# Editing a helical minibinder against a fungal acylphosphatase

The site on this Agaricomycetes acylphosphatase poses a mixed chemical problem. It combines positively charged arginines, exposed loop backbone and small nonpolar patches, so a binder that pushes water aside must also satisfy the polar groups it covers.

Target sequence: MRYIEYLVRGRVQGVNFRAWTAKEAKQLNVTGYIQNTPEGHVAGAALGSDEDIEHFKKLLGKGPSIAQVTGVEIQKEETVEKPEDIKWGLKDFTVRR

Starting minibinder, 85 residues: SREEHREMLRLMAIDIVDFLEFLTKKGLISLSPEDIAEIERLLKKIPSPEKYEEIKAKVRAIVEKANGGNPFEQIARAIENTNRQ

Co-folded model of the target and the binder:
Amino acid sequence: MRYIEYLVRGRVQGVNFRAWTAKEAKQLNVTGYIQNTPEGHVAGAALGSDEDIEHFKKLLGKGPSIAQVTGVEIQKEETVEKPEDIKWGLKDFTVRR
Amino acid sequence: SREEHREMLRLMAIDIVDFLEFLTKKGLISLSPEDIAEIERLLKKIPSPEKYEEIKAKVRAIVEKANGGNPFEQIARAIENTNRQ
Repeated sequence: MRYIEYLVRGRVQGVNFRAWTAKEAKQLNVTGYIQNTPEGHVAGAALGSDEDIEHFKKLLGKGPSIAQVTGVEIQKEETVEKPEDIKWGLKDFTVRR
Repeated sequence: SREEHREMLRLMAIDIVDFLEFLTKKGLISLSPEDIAEIERLLKKIPSPEKYEEIKAKVRAIVEKANGGNPFEQIARAIENTNRQ
């Protein structure tokens, strides 16, 4: 499995980016979380298969139709052979406040 | 399902509240903690999508009254400046 930490810059707060991403992640069987940052971005973590994480990265670059993404930064990316070793809190995809 | 729909409406309401708090902390709009609490109460009462739009209009009116007009053009410009590369 693949684990990432990410930051999305752009017009991404106040446009339902978190809710949209959580819905898309659940449809992709991607677990993790997303939150707003104090700087006006969104950030989080995700865990899934290699294929599903590549799809998830593309979704982050798109967002809901009213969003304007100017950058997606993958701040951490690693292969996980034992998902139980990685994340006790990554059992669903959640919106954090 | 009905429960998934309600969860989406809740998350959409949270998105509005969190963004207004962000704009207030950045000094881009003026909302008291009391105004934010009233907006939160309105948004937690959303029973359906059509009520969501009605409640959004009430939230907009609160923000416009507190700021003496329509601050959203200035908010859009401030967001553009924050997101410049």

All structures and effects on binding here are a prediction model's presumably reasonable guesses, not measurements.

At the start, the binder's first helix lies across the site. Its Asp15 meets the target loop from Gly14 to Asn16, its Asp18 reaches target Arg18 and Arg97, and hydrophobic residues flank both. Each mutant is compared with the reference, the best design so far, and edits carry forward only when a mutant replaces it.

## F19I+F22L+E40K

Computed binding goes down sharply, and the mutant has no reliable placement. In the reference, binder Phe19 rests on target Gln13 and Gly14, Phe22 covers the target's Pro38 to Gly40, and binder Glu40 pairs with target Arg97. Smaller side chains and a reversed charge could each contribute.

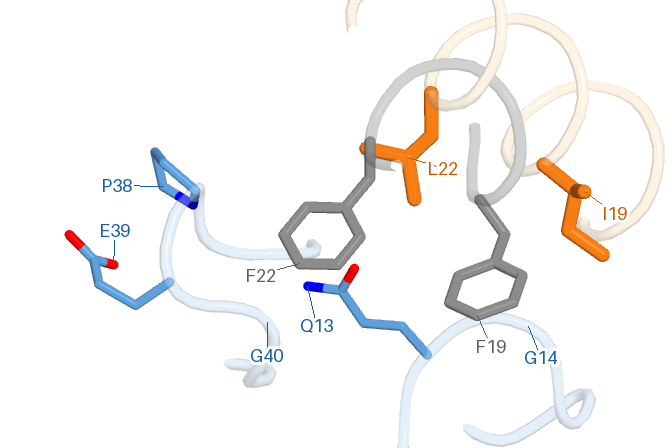
F22L and F19I, with old side chains gray and new ones orange, beside target Gln13, Gly14 and Pro38 to Gly40 in blue. Each close-up shows one of several predicted models, with close polar atoms joined by dashes; the text counts only contacts that most of the models share.

## M8F+I14F+N83R

This mutant ranks worse than the reference. Binder Phe8 keeps methionine's contact with target Lys23 and adds Ala19, while Phe14 still lies against target Arg97. However, binder Arg83 gives up the hydrogen bond to target Gly10, and binder Asp15 stops packing against target Asn16. The bulkier rings may shift the helix, though no edit is isolated.

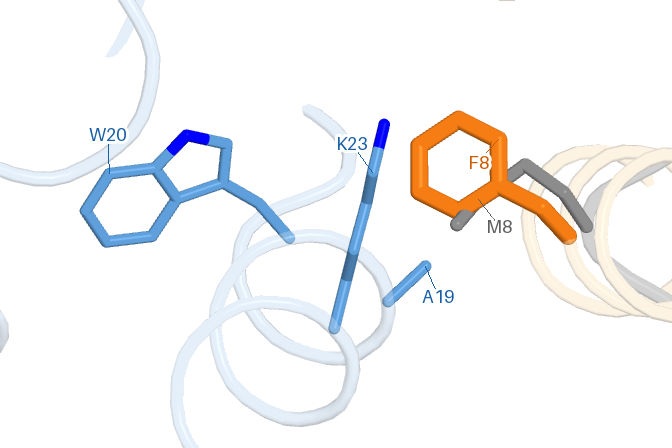
M8F beside target Ala19, Trp20 and Lys23.

## D15I+D18P+F19Y

The combination comes out far behind in the prediction, with no trustworthy pose. Isoleucine cannot reproduce binder Asp15's hydrogen bonds to the backbone of target Val15 and Asn16. Proline removes Asp18's charge beside target Arg18 and Arg97 and tends to break helices. These changes probably matter more than the hydroxyl added at binder position 19.

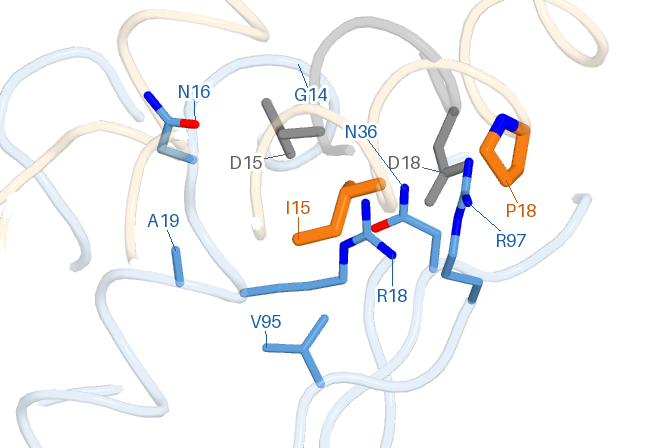
D15I and D18P overlaid on the reference pose, near target Asn16, Arg18 and Arg97.

## A78V+T82I+N83A

Computed binding is about level, so the reference stays. In the binder's fourth helix, Val78 gains a glancing contact with target Gly14, Ile82 loses one with target Glu39, and Ala83 drops the hydrogen bond to target Gly10. That bond appears to contribute little.

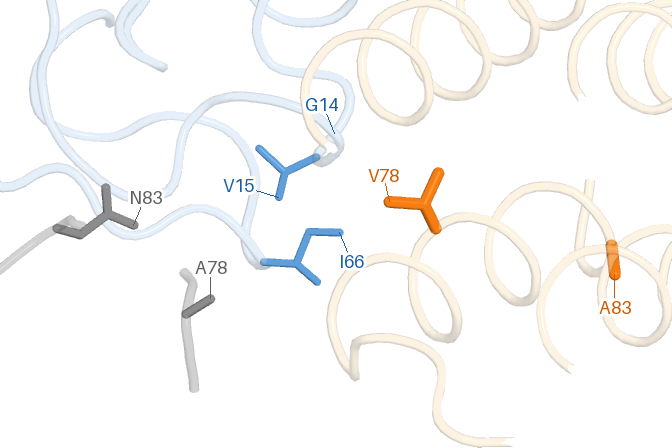
N83A and A78V near target Gly14, Val15 and Ile66, with the old binder overlaid on the new pose.

## M8S+D15E+N83L

The mutant scores far below the reference, and its position is uncertain. Serine shortens the binder side chain that reached target Lys23, and leucine cannot form Asn83's hydrogen bond. Glutamate keeps Asp15's charge but adds a methylene, which may put the carboxylate out of register with the target loop's backbone.

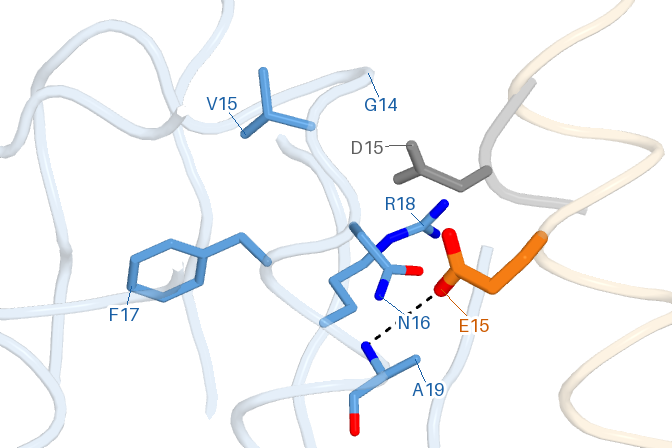
D15E beside the target stretch from Gly14 to Ala19.

## V17Y+D18W+I79E

These edits underperform badly in silico, leaving no dependable complex. Tryptophan removes the binder carboxylate that bridged target Arg18 and Arg97, and tyrosine adds bulk where Val17 only grazed Arg97. Binder Ile79, which lay against target Arg11, becomes charged. Lost salt bridges and crowding are plausible causes.

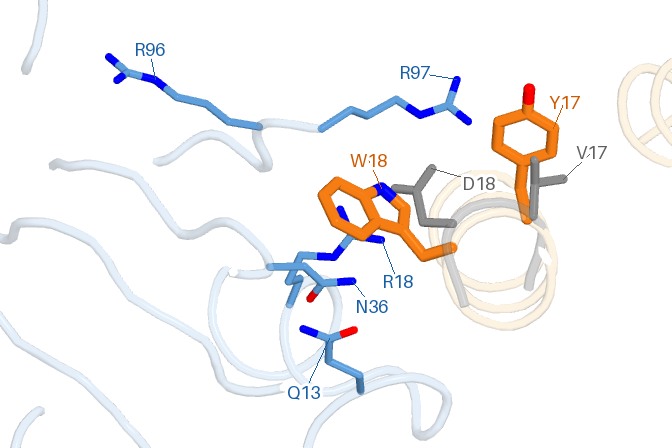
D18W and V17Y overlaid on the reference pose, near target Arg18, Asn36 and Arg97.

## R2Q+K56S+T82I

The ranking hardly moves, and the edits are not kept. Binder positions 2 and 56 make no lasting target contact before or after, and position 82 loses its light touch on target Glu39. Elsewhere, binder Gln74 gains contacts with target Arg11, Gln13 and Val15, while Asn83 loses its hydrogen bond. These shifts may cancel or simply be minor.

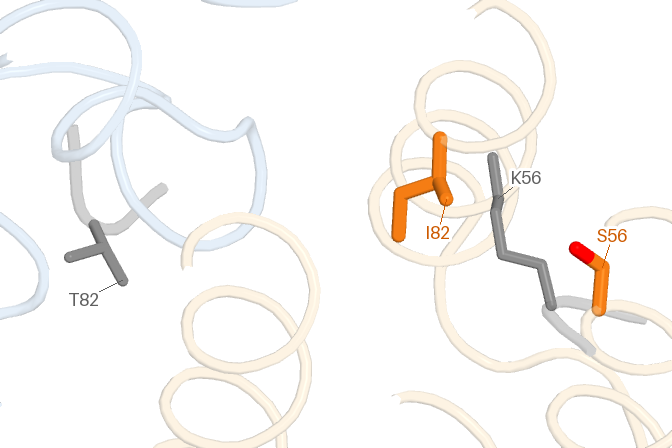
T82I and K56S, with the old binder overlaid on the new pose and no target residue close enough to draw.

## L11V+F19I+F22L

Computed binding drops steeply, and no convincing pose emerges. In the reference, binder Leu11 fits against target Ala19 and Val95, which the shorter valine may not reach. Both phenylalanine rings also go. Since all three replacements are nonpolar, hydrophobicity alone seems insufficient, and size and shape probably count.

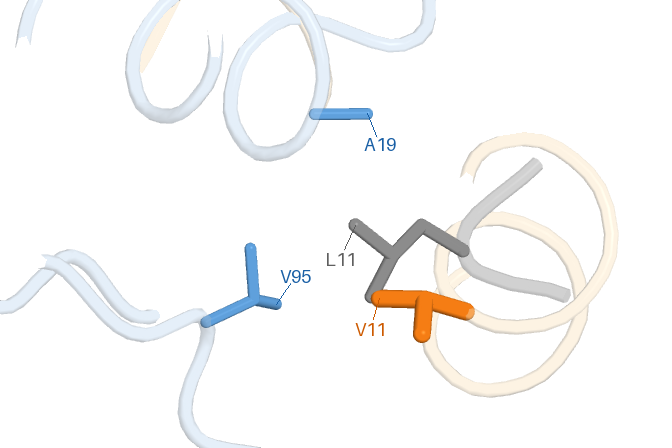
L11V overlaid on the reference pose, beside target Ala19 and Val95.

## F19N+F22Q+N83D

This set ranks far worse and cannot be placed with confidence. Polar amides replace the binder rings that covered target Gly14 and Gly40. Glycine leaves the backbone open to a flat side chain, and amides are probably poor substitutes because they cost more to pull out of water. Asp83 also introduces a charge where asparagine met target Gly10.

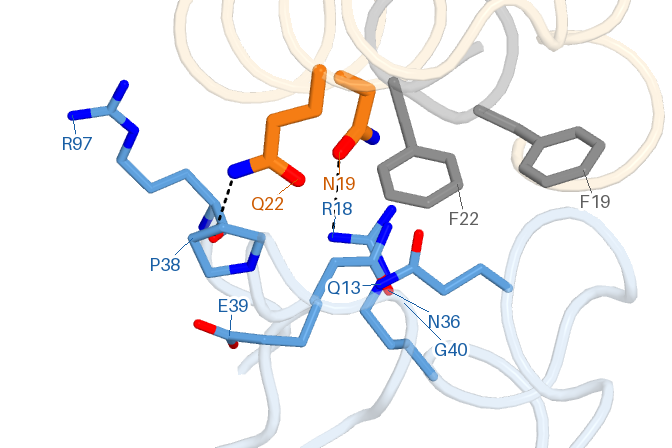
F22Q and F19N near target Gln13, Pro38, Glu39 and Gly40.

## L11F+I14E+D18Q

In the prediction, this mutant falls far behind, with its binding mode unresolved. Neutral glutamine cannot keep binder Asp18's salt bridges. A new acid at position 14, where isoleucine leaned on target Arg97, does not rescue the combination, and phenylalanine may be too large for Leu11's place against target Ala19 and Val95.

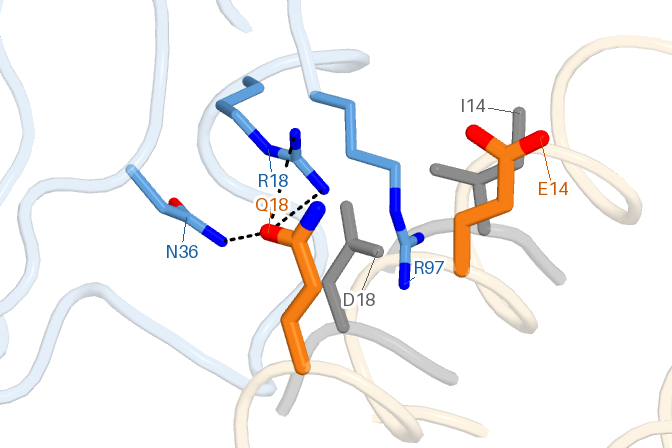
D18Q and I14E beside target Arg18, Asn36 and Arg97.

## I14D+F19Q+N83S

The mutant scores far below the reference and lacks a reliable pose. It gives up the nonpolar side chains of binder Ile14, against target Arg97, and Phe19, against target Gln13 and Gly14. Losing Asn83 was tolerated earlier, so suspicion falls on the two first-helix edits.

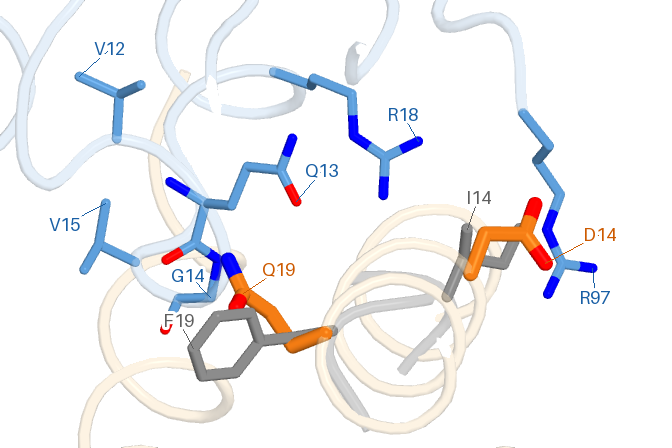
F19Q and I14D overlaid on the reference pose, near target Gln13, Gly14 and Arg97.

## M12N+D15Y+F19Q

Computed binding goes down heavily, and the new contacts cannot be read with confidence. All three original binder residues engage one target loop: Met12 at Asn16, Asp15 along the backbone, and Phe19 at Gln13 and Gly14. Replacing them together probably removes most of the hold on that loop.

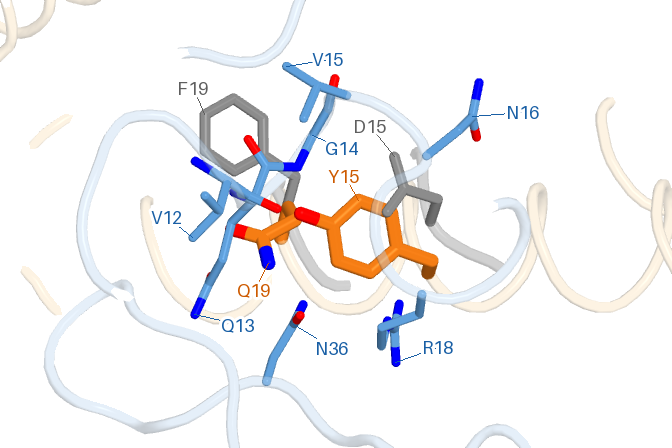
D15Y and F19Q overlaid on the reference pose, beside target Gln13 to Asn16 and Arg18.

## M8Y+D15Y+E40Q

This mutant greatly underperforms in silico, without a settled pose. Tyrosine again puts a large ring where binder Asp15's compact carboxylate met the target backbone. Gln40 also removes a charge partner for target Arg97, and Tyr8 alters the side chain facing target Lys23, so the loss may be shared.

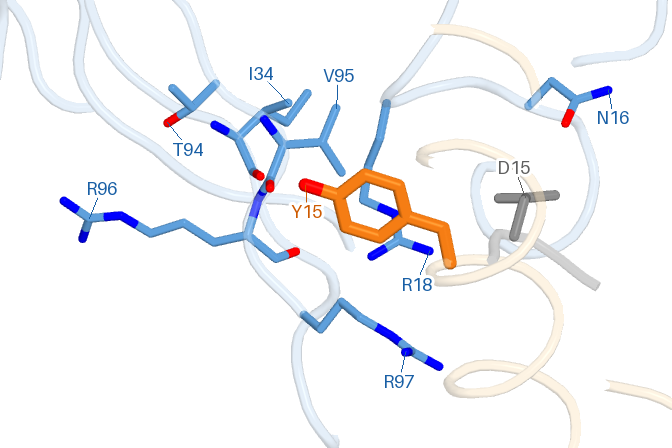
D15Y overlaid on the reference pose, near target Asn16, Arg18, Val95 and Arg97.

## D35E+E38R+A57V

Computed binding goes up, and this mutant becomes the reference. None of the edited residues, in the second and third helices, steadily touches the target before or after. Elsewhere, binder Lys56 now meets target Val15, and binder Arg60 lies against target Arg11 despite their like charges.

Binder Met8 leaves target Lys23, Asp15 loses its salt bridge to target Arg18, and Asn83 loses its hydrogen bond. The third helix may have moved toward the target, but the contacts do not clearly explain the gain.

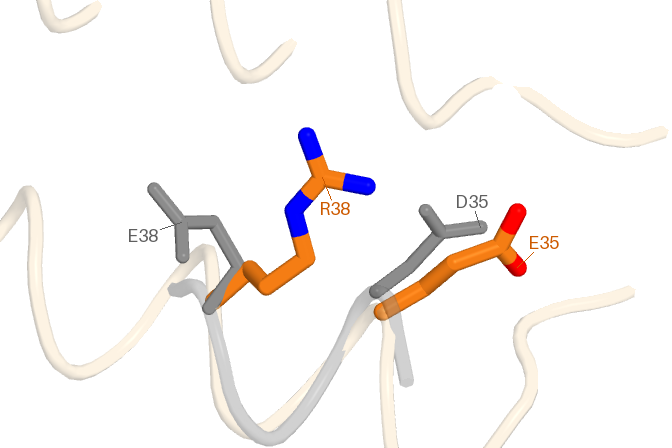
D35E and E38R, with no target residue close enough to draw.

## A13V+K56S+G69E

The mutant comes out ahead in the prediction, and all three edits pass into the reference. Binder Lys56 rested on target Gly14 and Val15, whereas serine only brushes Gly14 and Ile66. Binder Val57 now reaches target Ile66, and Met8 returns to target Lys23. Positions 13 and 69 remain without steady contact.

The smaller serine may let the third helix settle closer. However, an earlier mutant containing K56S ranked level, so any benefit may depend on Val57 or the other edits.

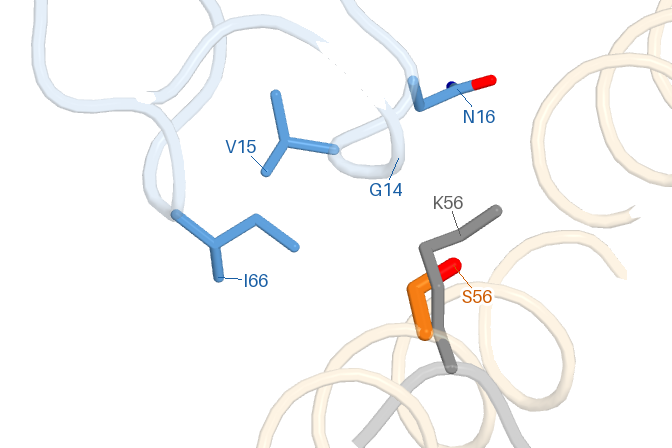
K56S near target Gly14, Val15, Asn16 and Ile66.

## L11F+D18P+E64A

Against the updated reference, this mutant ranks far worse and has no dependable placement. It removes both binder Asp18, paired with target Arg18 and Arg97, and Glu64, which by now pairs with target Arg11. Proline may also distort the first helix, while Phe11 may crowd target Ala19 and Val95.

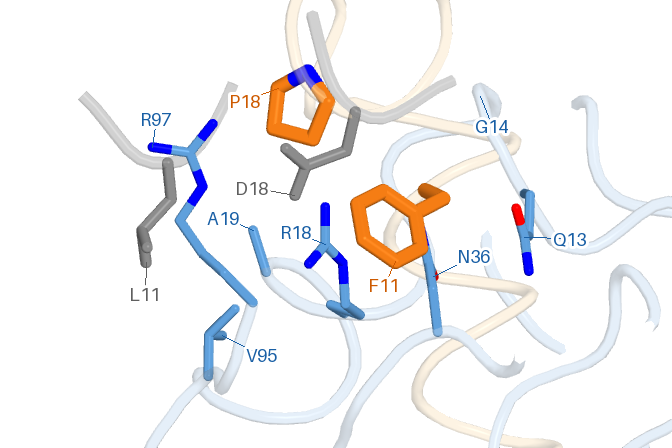
L11F and D18P overlaid on the reference pose, near target Arg18, Ala19, Val95 and Arg97.

## D18W+S56Q+R60Y

The mutant scores far below the reference. Binder Trp18 lies against target Gln13 and Asn36 instead of bridging the arginines. Gln56 and Tyr60 both hydrogen-bond to the backbone of target Gly14, but Arg60's contacts with target Arg11 and Gln13 are gone, and binder Ile14, Asp15 and Phe22 each lose some packing. The new contacts, even with Asp15's salt bridge to target Arg18 restored, apparently cannot repay these losses.

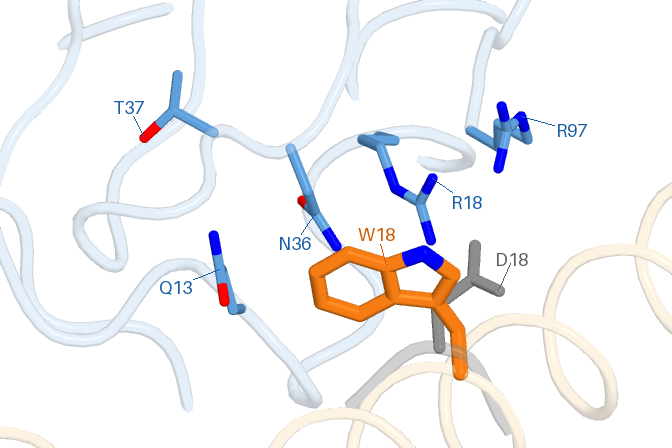
D18W among target Gln13, Arg18, Asn36, Thr37 and Arg97.

## D15F+D18V+R60P

Computed binding goes down by a wide margin, and no credible pose remains. Both central binder aspartates become nonpolar, with nothing to offer the target's loop amides or arginine charges. Proline also replaces Arg60, which hydrogen-bonded to the backbone of target Gln13, and may kink the third helix.

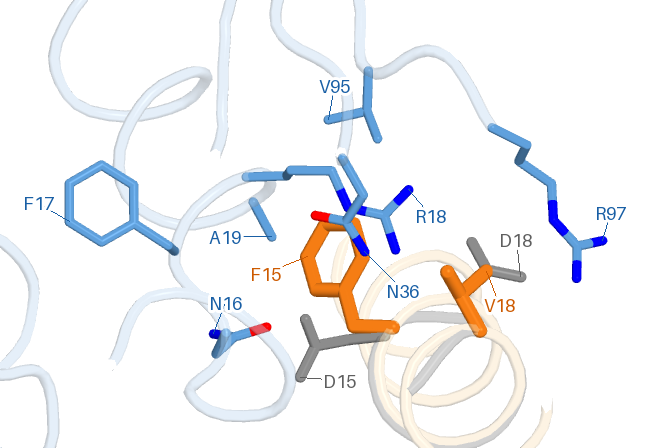
D15F and D18V overlaid on the reference pose, near target Asn16, Arg18 and Arg97.

## The resulting design and what the target asks for

The best design carries A13V+D35E+E38R+K56S+A57V+G69E. It ranks far better than the start, and its interface is confidently predicted.

Final sequence: SREEHREMLRLMVIDIVDFLEFLTKKGLISLSPEEIARIERLLKKIPSPEKYEEISVKVRAIVEKANGENPFEQIARAIENTNRQ

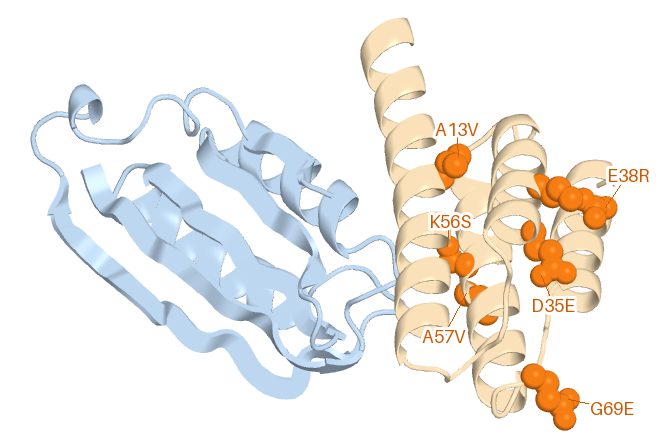
The whole final complex, with the target pale blue, the binder pale orange and side chains that differ from the start as orange spheres.

Because every mutant combines edits, the preferences at single positions are inferences. The predictions favor an unbroken first helix carrying two short acids: Asp15 for the backbone of target Val15 and Asn16, and Asp18 for target Arg18 and Arg97. Around them, they favor flat aromatic rings at binder positions 19 and 22, leucine at 11 against target Ala19 and Val95, isoleucine at 14 along target Arg97, and flexible methionines at 8 and 12.

The third helix offers a second surface in the best design, with a small Ser56, Val57 against target Ile66, Glu53 hydrogen-bonded to target Ser65, and Arg60 and Glu64 at target Arg11. The end of the fourth helix appears more tolerant of change.

The predictions disfavor replacing either aspartate, swapping the rings for aliphatic or polar side chains, and placing bulk or proline in the middle of the contact helix. They favor keeping that face intact and adjusting the residues around it.